Designing a minibinder against a DUF2125 protein

The target is a DUF2125 domain-containing protein from Rhodovulum sulfidophilum.

Target sequence: SLQAAGSFDVDAEGQPSGSLTLRATNWREMIAIARSSGQLPAPLADRLEDALGLLAGLSGRPEMLDVPLRFALGQTWLGPVPLGPAPNFRLR

Starting binder sequence: SKKFKKLAKKLRDAFKEEREFLKNNPELAEKLKKIFKKNVKFNKDGGHYSFDIDFDFDFDDDDDDGPAIMILFLAHQLQAIFGYPFN

A model of the two together, with the target as the first chain:
Amino acid sequence: SLQAAGSFDVDAEGQPSGSLTLRATNWREMIAIARSSGQLPAPLADRLEDALGLLAGLSGRPEMLDVPLRFALGQTWLGPVPLGPAPNFRLR
Amino acid sequence: SKKFKKLAKKLRDAFKEEREFLKNNPELAEKLKKIFKKNVKFNKDGGHYSFDIDFDFDFDDDDDDGPAIMILFLAHQLQAIFGYPFN
């Protein structure tokens, strides 16, 4: 399954503040099903699995993606780990 | 920061592949857009956004697009979060 939940504010300059949690279980299985059913091209499936595997390793749970993001003071945090500058949500 | 740069590179490569795939699959692209719009509520009253997303992608075999939609939506959310640090 895939869940995403949270709330954050975006100021006039596009700076976010708040939190967002992305949670996916059995995500490797979902990629495998999409690949085998022909819904997802094998190169794309491989790239997504690589990226999501790295992300899951950062959270310490390779079998589950649990991505607790926090935006504060211009920074993005993944749990206790600072990731760098917060994204700018300047929508058109 | 080195782990973050590696993740950003992998997502950028996947986004290129995703864009080409969605160009050739407009029905799937439309479903992805609908899921995003339905599950992401923008409230611009005072510049506040509130997201309340609750997906359960435990689809059976009759939902051909379920697994692909879940993975593409997850990648799209990550791209929105990491879009500018990629450069």

All structures and binding changes described here are computational predictions, and none has been confirmed by measurement.

The first candidate changes Ile71 to Leu and Ala75 to Gly in the binder's third helix. Ile71 rests against target Met30 and Ile31, while Ala75 only grazes target Leu48. The call for this pair is that predicted binding is flat. Leu71 keeps both partners and adds target Leu40, while Gly75 has no lasting contact. Leucine appears to be a fair substitute in this hydrophobic patch, but the starting sequence remains the working design.

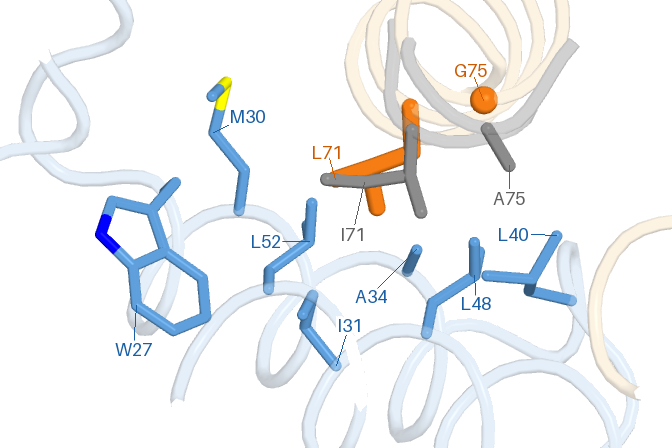
Ile71 to Leu and Ala75 to Gly near target Met30, Ile31, Leu40 and Leu48, with old side chains gray, new ones orange and target residues blue. Only one of the repeated predictions is pictured each time, with dashes for its possible hydrogen bonds; a bond that most other predictions lack is treated as absent in the text.

The next mutations are Asp64 to Glu and Phe82 to Lys, both in binder loops. Asp64 makes a backbone hydrogen bond to target Gln39, and Phe82 leans on target Leu83. The modelled interface after these mutations is plausibly more stable. Glu64 preserves the bond, while Lys82 lies along target Asn88 and Phe89 and hydrogen-bonds to the backbone of target Arg90. A flexible chain with a polar tip may suit that site, although neither mutation is tested alone. Both enter the working design.

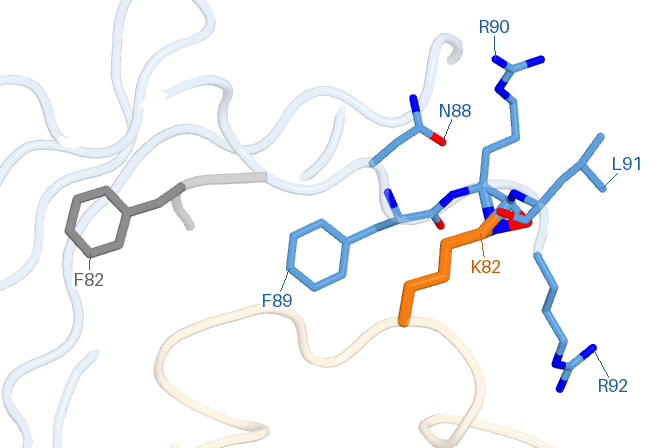
Phe82 to Lys near target Asn88, Phe89 and Arg90, with the old binder laid onto the new pose.

In the binder's first helix, Leu7 to Ile alters a residue that touches target Leu54 and Leu55. Under this mutation, predicted affinity hardly moves. Ile7 retains those neighbors and reaches target Leu58, suggesting that either isomer can cover these leucines. The working design keeps Leu7.

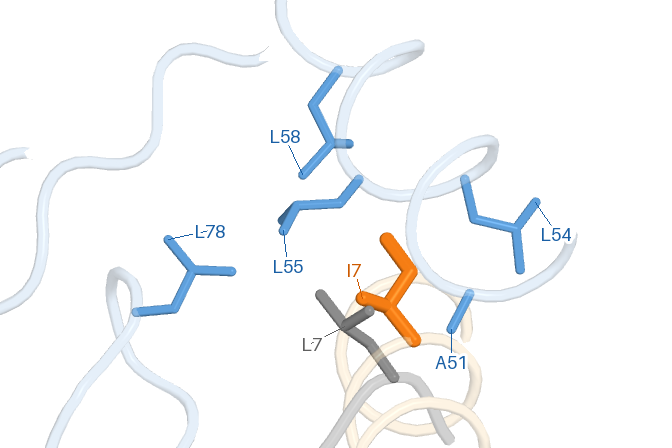
Leu7 to Ile beside target Leu54, Leu55 and Leu58.

Another candidate pairs Asp58 to Gly with Ile71 to Met. Asp58 sits in a loop without a regular target partner, while Ile71 meets target Trp27, Met30 and Ile31. The computed call is that binding is down, and the pair is dropped. No reliable bound structure emerges, so contacts cannot explain the result. Glycine and methionine both add flexibility, which could make binding more costly.

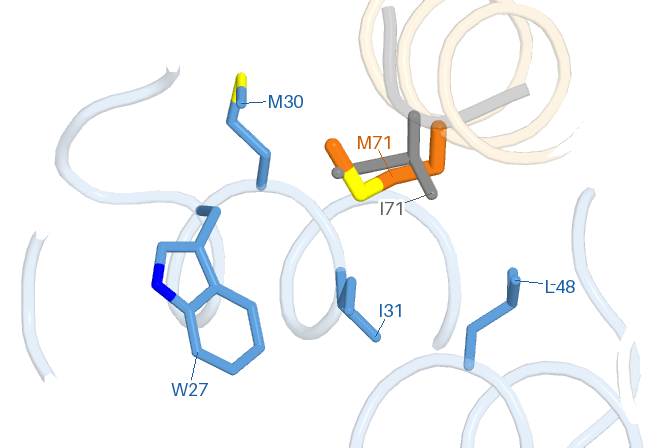
Ile71 to Met with target Trp27, Met30 and Ile31.

Phe4 to Pro, in the first helix, comes with Ile53 to Phe, in the second strand. Phe4 contacts target Leu58 and Val81. Ile53 touches target Ala4 and Leu20 and pairs its backbone with target Gly6. The resulting interface is predicted to be more stable. Pro4 retains only target Val81, while Phe53 keeps the backbone pairing and target Leu20. The ring may fill the space beside the small target residues better, and proline is often tolerated near the start of a helix. Both mutations are kept.

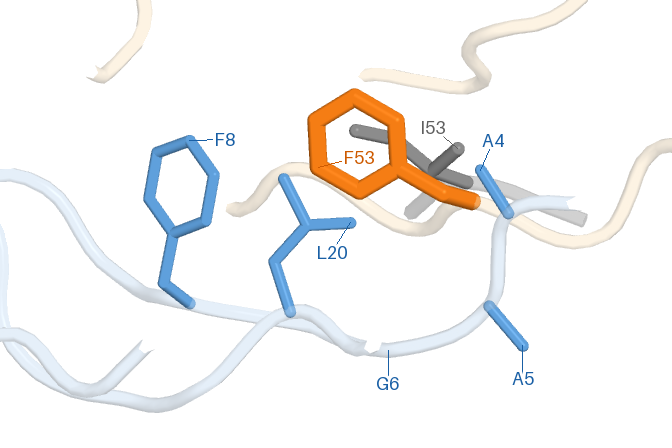
Ile53 to Phe near target Ala4, Gly6, Phe8 and Leu20.

The following candidate combines Phe57 to Pro, Asp65 to Glu and Ala68 to Ile. Strand residue Phe57 touches target Leu2 and hydrogen-bonds with its backbone. Target Gln39 contacts Ala68 in the third helix and, faintly, Asp65 in the preceding loop. Under these mutations, computed affinity moves downward. Ile68 adds target Ala34 and Leu40 and Glu65 stays marginal, but Pro57 lets go of the target. Proline lacks an amide hydrogen and fits strands poorly, so lost pairing is one likely cause. The working design stands.

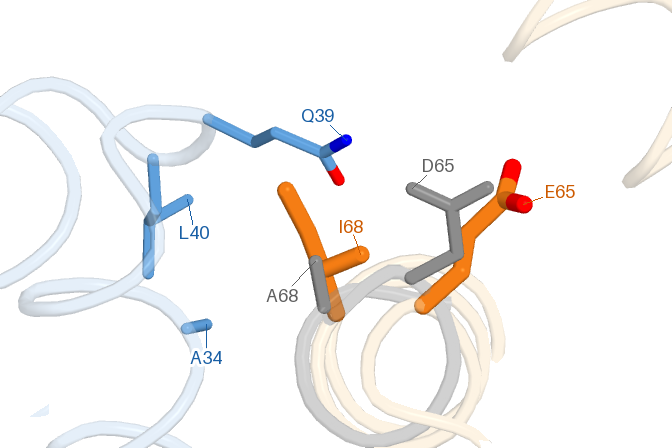
Ala68 to Ile and Asp65 to Glu near target Ala34, Gln39 and Leu40.

Next come Glu17 to Leu, Gly47 to Asn and Met70 to Tyr. Glu17, in the first helix, touches target Leu44 and forms a salt bridge with target Arg47. Loop residue Gly47 skims target Val10 through Ala12, and Met70, in the third helix, meets target Ser1, Leu2 and Met30. Here the call is that predicted binding is up. Leu17 gives up the salt bridge but lies against target Pro43, Leu44 and Arg47, and Asn47 stays peripheral. Tyr70 keeps methionine's partners, adds target Trp27 and hydrogen-bonds to the target backbone at Ser1 and Thr25. Broader nonpolar contact and tyrosine's hydroxyl could both contribute. All three mutations are carried forward.

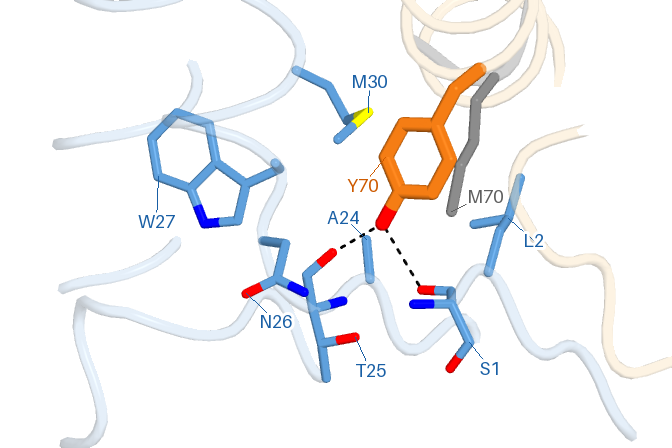
Met70 to Tyr among target Ser1, Leu2, Thr25, Trp27 and Met30.

Pro67 to Val and Leu72 to Phe both fall in the third helix. Pro67 nestles against target Met30, Ile33 and Ala34, and Leu72 against target Leu40. The modelled interface afterward is plausibly less stable. Val67 has the same partners and Phe72 extends to target Leu44, but binder Phe21 loses target Leu40 and Leu44. The new ring may displace Phe21, or branched valine may fit the helix poorly. Neither is adopted.

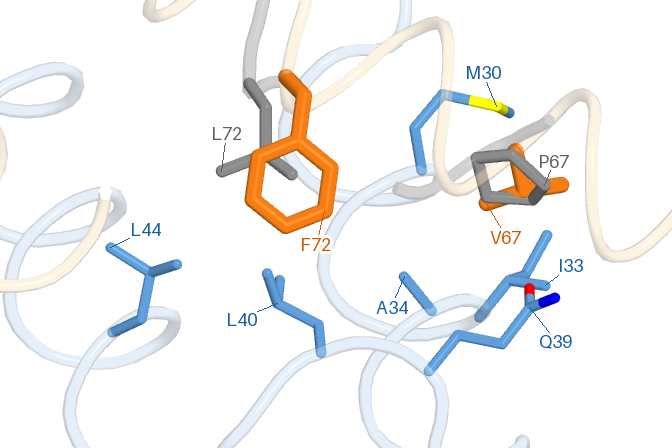
Pro67 to Val and Leu72 to Phe near target Met30, Ile33, Leu40 and Leu44.

Ala68 to Ser is then tried with Lys82 to Ala. Ala68 touches target Gln39 and Leu40, with a backbone hydrogen bond to the former, while Lys82 now only brushes target Pro87. Under this pair, expected affinity falls. Ser68 stays beside target Gln39 but loses the bond and target Leu40, and Ala82 makes no consistent contact. A polar hydroxyl may be unwelcome beside the leucine, though removing the lysine could also matter. The candidate is set aside.

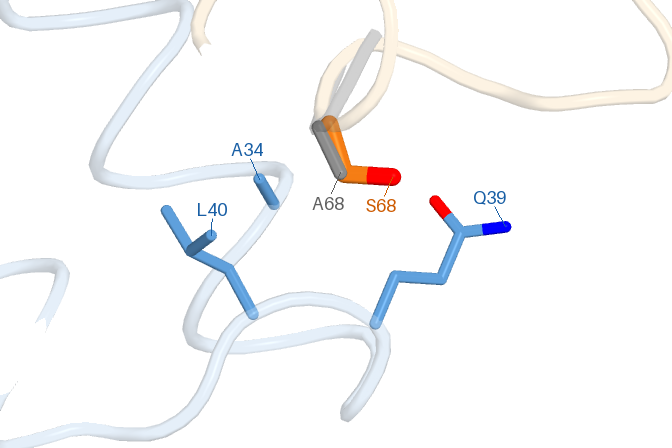
Ala68 to Ser beside target Ala34, Gln39 and Leu40.

Pro67 to Ala, on its own, revisits the residue facing target Met30, Ile33 and Ala34. The computed call is that binding is essentially flat. Ala67 holds these contacts and adds a backbone hydrogen bond to target Gln39. The proline ring thus seems dispensable when its replacement is small, but the working design retains it.

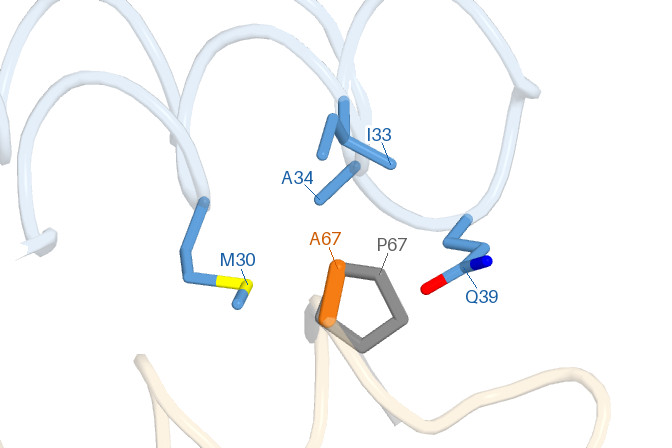
Pro67 to Ala with target Met30, Ile33, Ala34 and Gln39.

The next candidate changes Phe51 to Arg and Leu78 to Tyr. Phe51, in the second strand, pairs its backbone with target Phe8 and covers that residue and target Val10. Binder Leu78, in the third helix, meets target Leu22 and the target's own Leu78. The interface after these mutations is predicted to be far less stable, and they are discarded. The complex cannot be modelled with confidence, so any explanation is tentative, but burying a charge or a bulky phenol among nonpolar residues is usually costly.

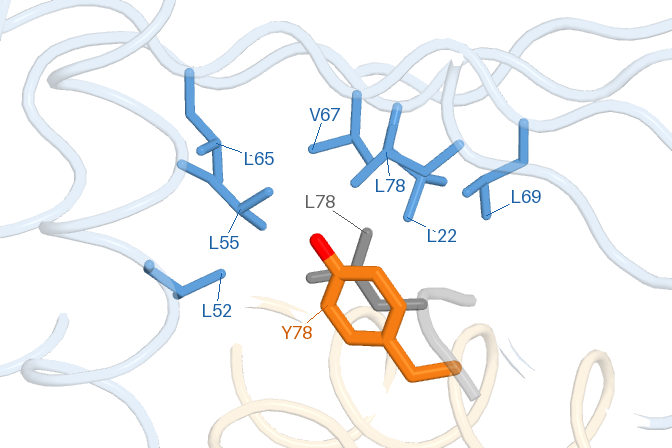
Binder Leu78 to Tyr among target Leu22, Leu55, Leu69 and Leu78.

Pro67 to Met and Phe73 to Trp enlarge two residues of the third helix. Pro67 faces target Met30, Ile33 and Ala34, and Phe73 touches target Leu2. Under these mutations, predicted affinity moves sharply downward. Trp73 adds target Ala4, but Met67 loses target Ala34, and binder Glu64 and Ala68 lose their backbone bonds to target Gln39. Extra bulk at either position may shift the helix from its seat. The working design is unchanged.

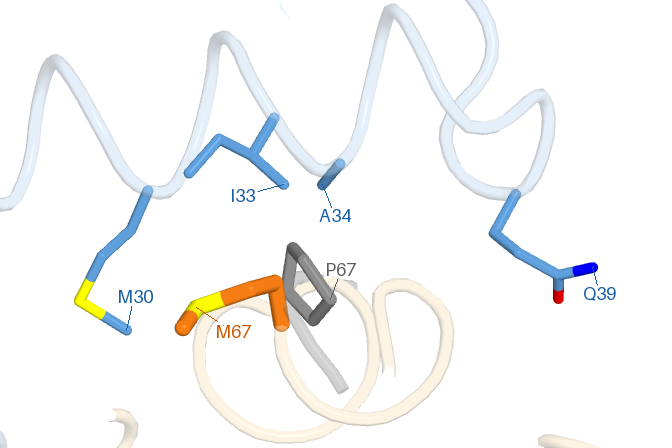
Pro67 to Met near target Met30, Ile33, Ala34 and Gln39.

Asp63 to Lys and Ala80 to Gly are both loop mutations. Asp63 has no settled contact, and Ala80 lightly touches target Leu69, Phe71 and Pro87. The call for this pair is that modelled binding is up. Neither new residue engages the target much, but neighboring binder Ile81 trades target Leu69 for Phe71 and Phe89. Glycine may let its loop settle differently, and lysine may ease repulsion within a very acidic stretch of the binder. Both join the working design.

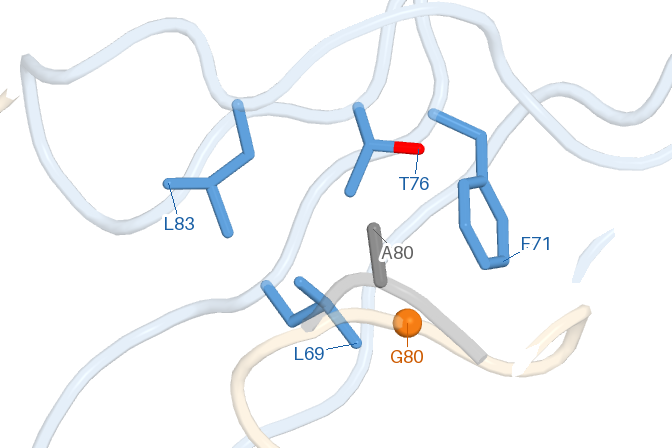
Ala80 to Gly near target Leu69, Phe71, Thr76 and Leu83.

Leu7 to Ile now returns alongside Gln77 to Met. Leu7 contacts target Leu54, Leu55, Leu58 and Val81, and Gln77, in the third helix, contacts target Leu22. The computed interface is plausibly more stable. Ile7 keeps all its partners except target Leu55, while Met77 presents a nonpolar chain to target Leu22. That better chemical match is the likelier reason, since Ile7 alone made little difference earlier, although in a different background. Both mutations are retained.

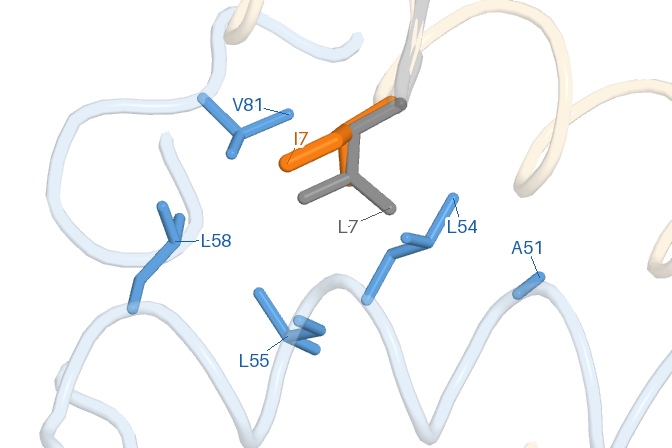
Leu7 to Ile with target Leu54, Leu55, Leu58 and Val81.

Another candidate changes Ile7 to Gln and Tyr49 to Arg. Ile7 touches target Leu54, Leu58 and Val81. Tyr49, in the second strand, rests on target Val10 and Leu91 and hydrogen-bonds to the target backbone at Val10, Phe89 and Leu91. Under this pair, predicted affinity stays about level. Gln7 loses target Leu58. Arg49 keeps the strand pairing and still touches target Leu91, but now bonds to the backbone of target Asp11. These sites may be exposed enough to accept long polar chains. Neither mutation is carried forward.

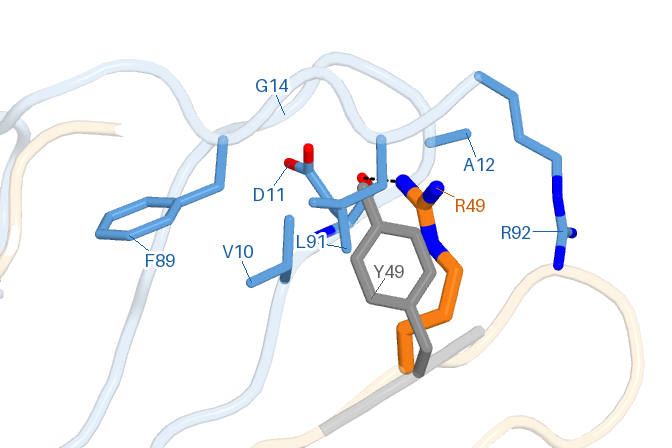
Tyr49 to Arg near target Val10, Asp11, Phe89 and Leu91.

Gln79 to Ser shortens a residue at the end of the third helix that scarcely reaches target Leu83. The predicted call is that binding is up, and Ser79 enters the working design. Its own contact remains faint and does not explain the gain. Elsewhere, binder Tyr84 settles against target Phe89 and Leu91, although hydrogen bonds to target Asn26 and Gln39 disappear. The effect may be indirect, through the shape of the following loop.

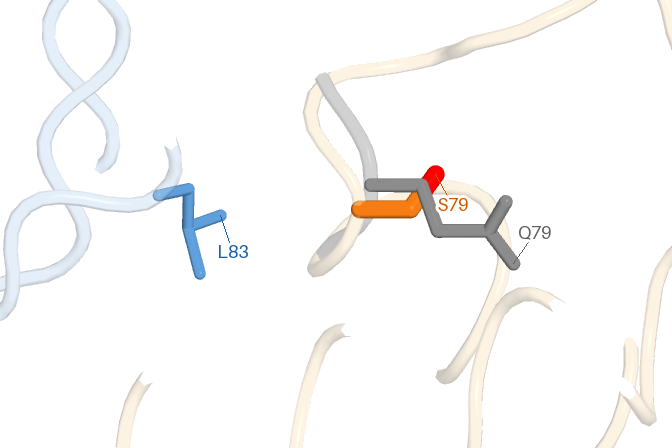
Gln79 to Ser beside target Leu83.

Leu11 to Ala and Ala14 to Leu exchange large and small side chains along the first helix. Leu11 spans target Ala51 and Leu83, while Ala14 sits against target Arg47 and Leu48. The modelled interface after the exchange is plausibly much less stable. Ala11 no longer holds the target, Leu14 finds no new partners, and binder Arg12 and Phe15 lose target Leu83. The swap probably leaves a gap at one site, crowds the other, or both. It is rejected.

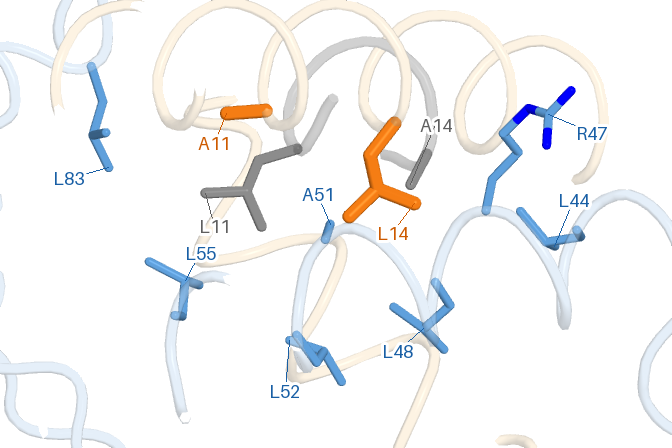
Leu11 to Ala and Ala14 to Leu facing target Arg47, Leu48, Ala51 and Leu83.

A further candidate combines Leu17 to Met, Phe21 to Leu and His48 to Tyr. In the first helix, Leu17 meets target Leu44 and Arg47, and Phe21 covers target Leu40, Pro41 and Leu44. Strand residue His48 touches target Asp11. Under these mutations, computed affinity declines. Met17 adds target Pro43, but Leu21 keeps only target Pro41, and Tyr48 merely grazes target Val10. Reduced coverage at position 21 or 48 may be responsible, and none of the mutations is kept.

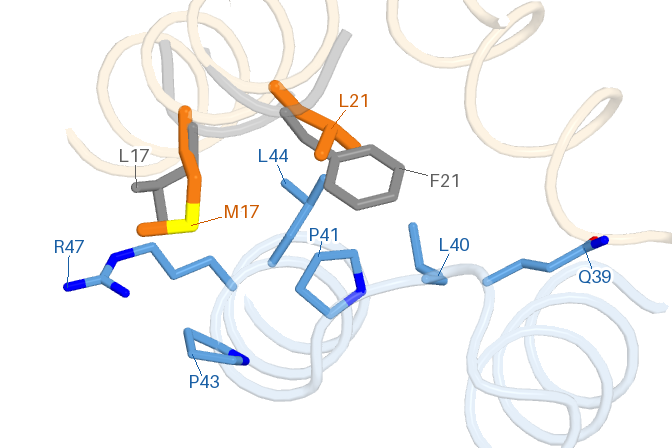
Leu17 to Met and Phe21 to Leu near target Leu40, Pro41, Pro43, Leu44 and Arg47.

The best design overall is therefore the working design reached with Gln79 to Ser. It also carries Pro4, Ile7, Leu17, Asn47, Phe53, Lys63, Glu64, Tyr70, Met77, Gly80 and Lys82. Its interface is confidently modelled, and it is predicted to bind far better than the starting binder.

Final binder sequence: SKKPKKIAKKLRDAFKLEREFLKNNPELAEKLKKIFKKNVKFNKDGNHYSFDFDFDFDFDDDKEDGPAIYILFLAHMLSGIKGYPFN

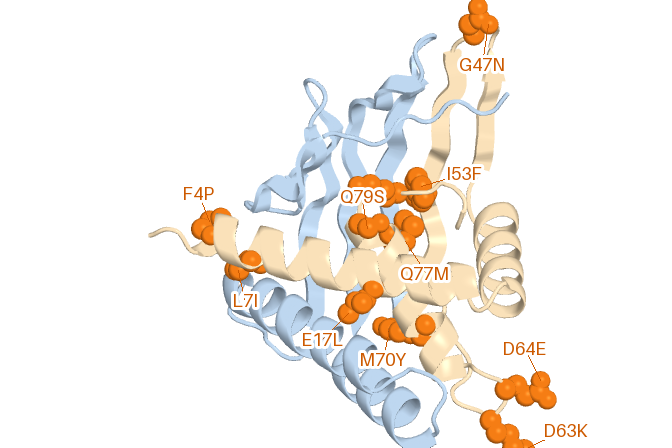
The whole final complex, with the target pale blue, the binder pale orange and side chains that differ from the start as orange spheres.

For this target, the predictions favor a binder that pairs a strand with the target's first strand and covers the nearby hydrophobic surface with helices. Binder Tyr49, Phe51, Phe53, Phe55 and Phe57 supply the backbone pairing, with aromatic side chains through the middle. The third helix does best with compact residues at 67 and 68, tyrosine at 70 for both packing and hydrogen bonding, and aliphatic chains at 71, 72, 77 and 78. Small residues at 79 and 80 accompany closer loop contact with target Phe89 and Leu91. On the first helix, the favored pattern is leucine at 11 and 17, alanine at 14 and phenylalanine at 21. Binder positions 7 and 49 appear to tolerate polar replacements.

What to avoid is less certain, because every unfavorable candidate combines mutations. The predictions argue against proline in the paired strand, charged or polar groups at binder positions 51 and 78, added bulk at 14, 67, 68, 72 or 73, and smaller side chains at 11 and 21.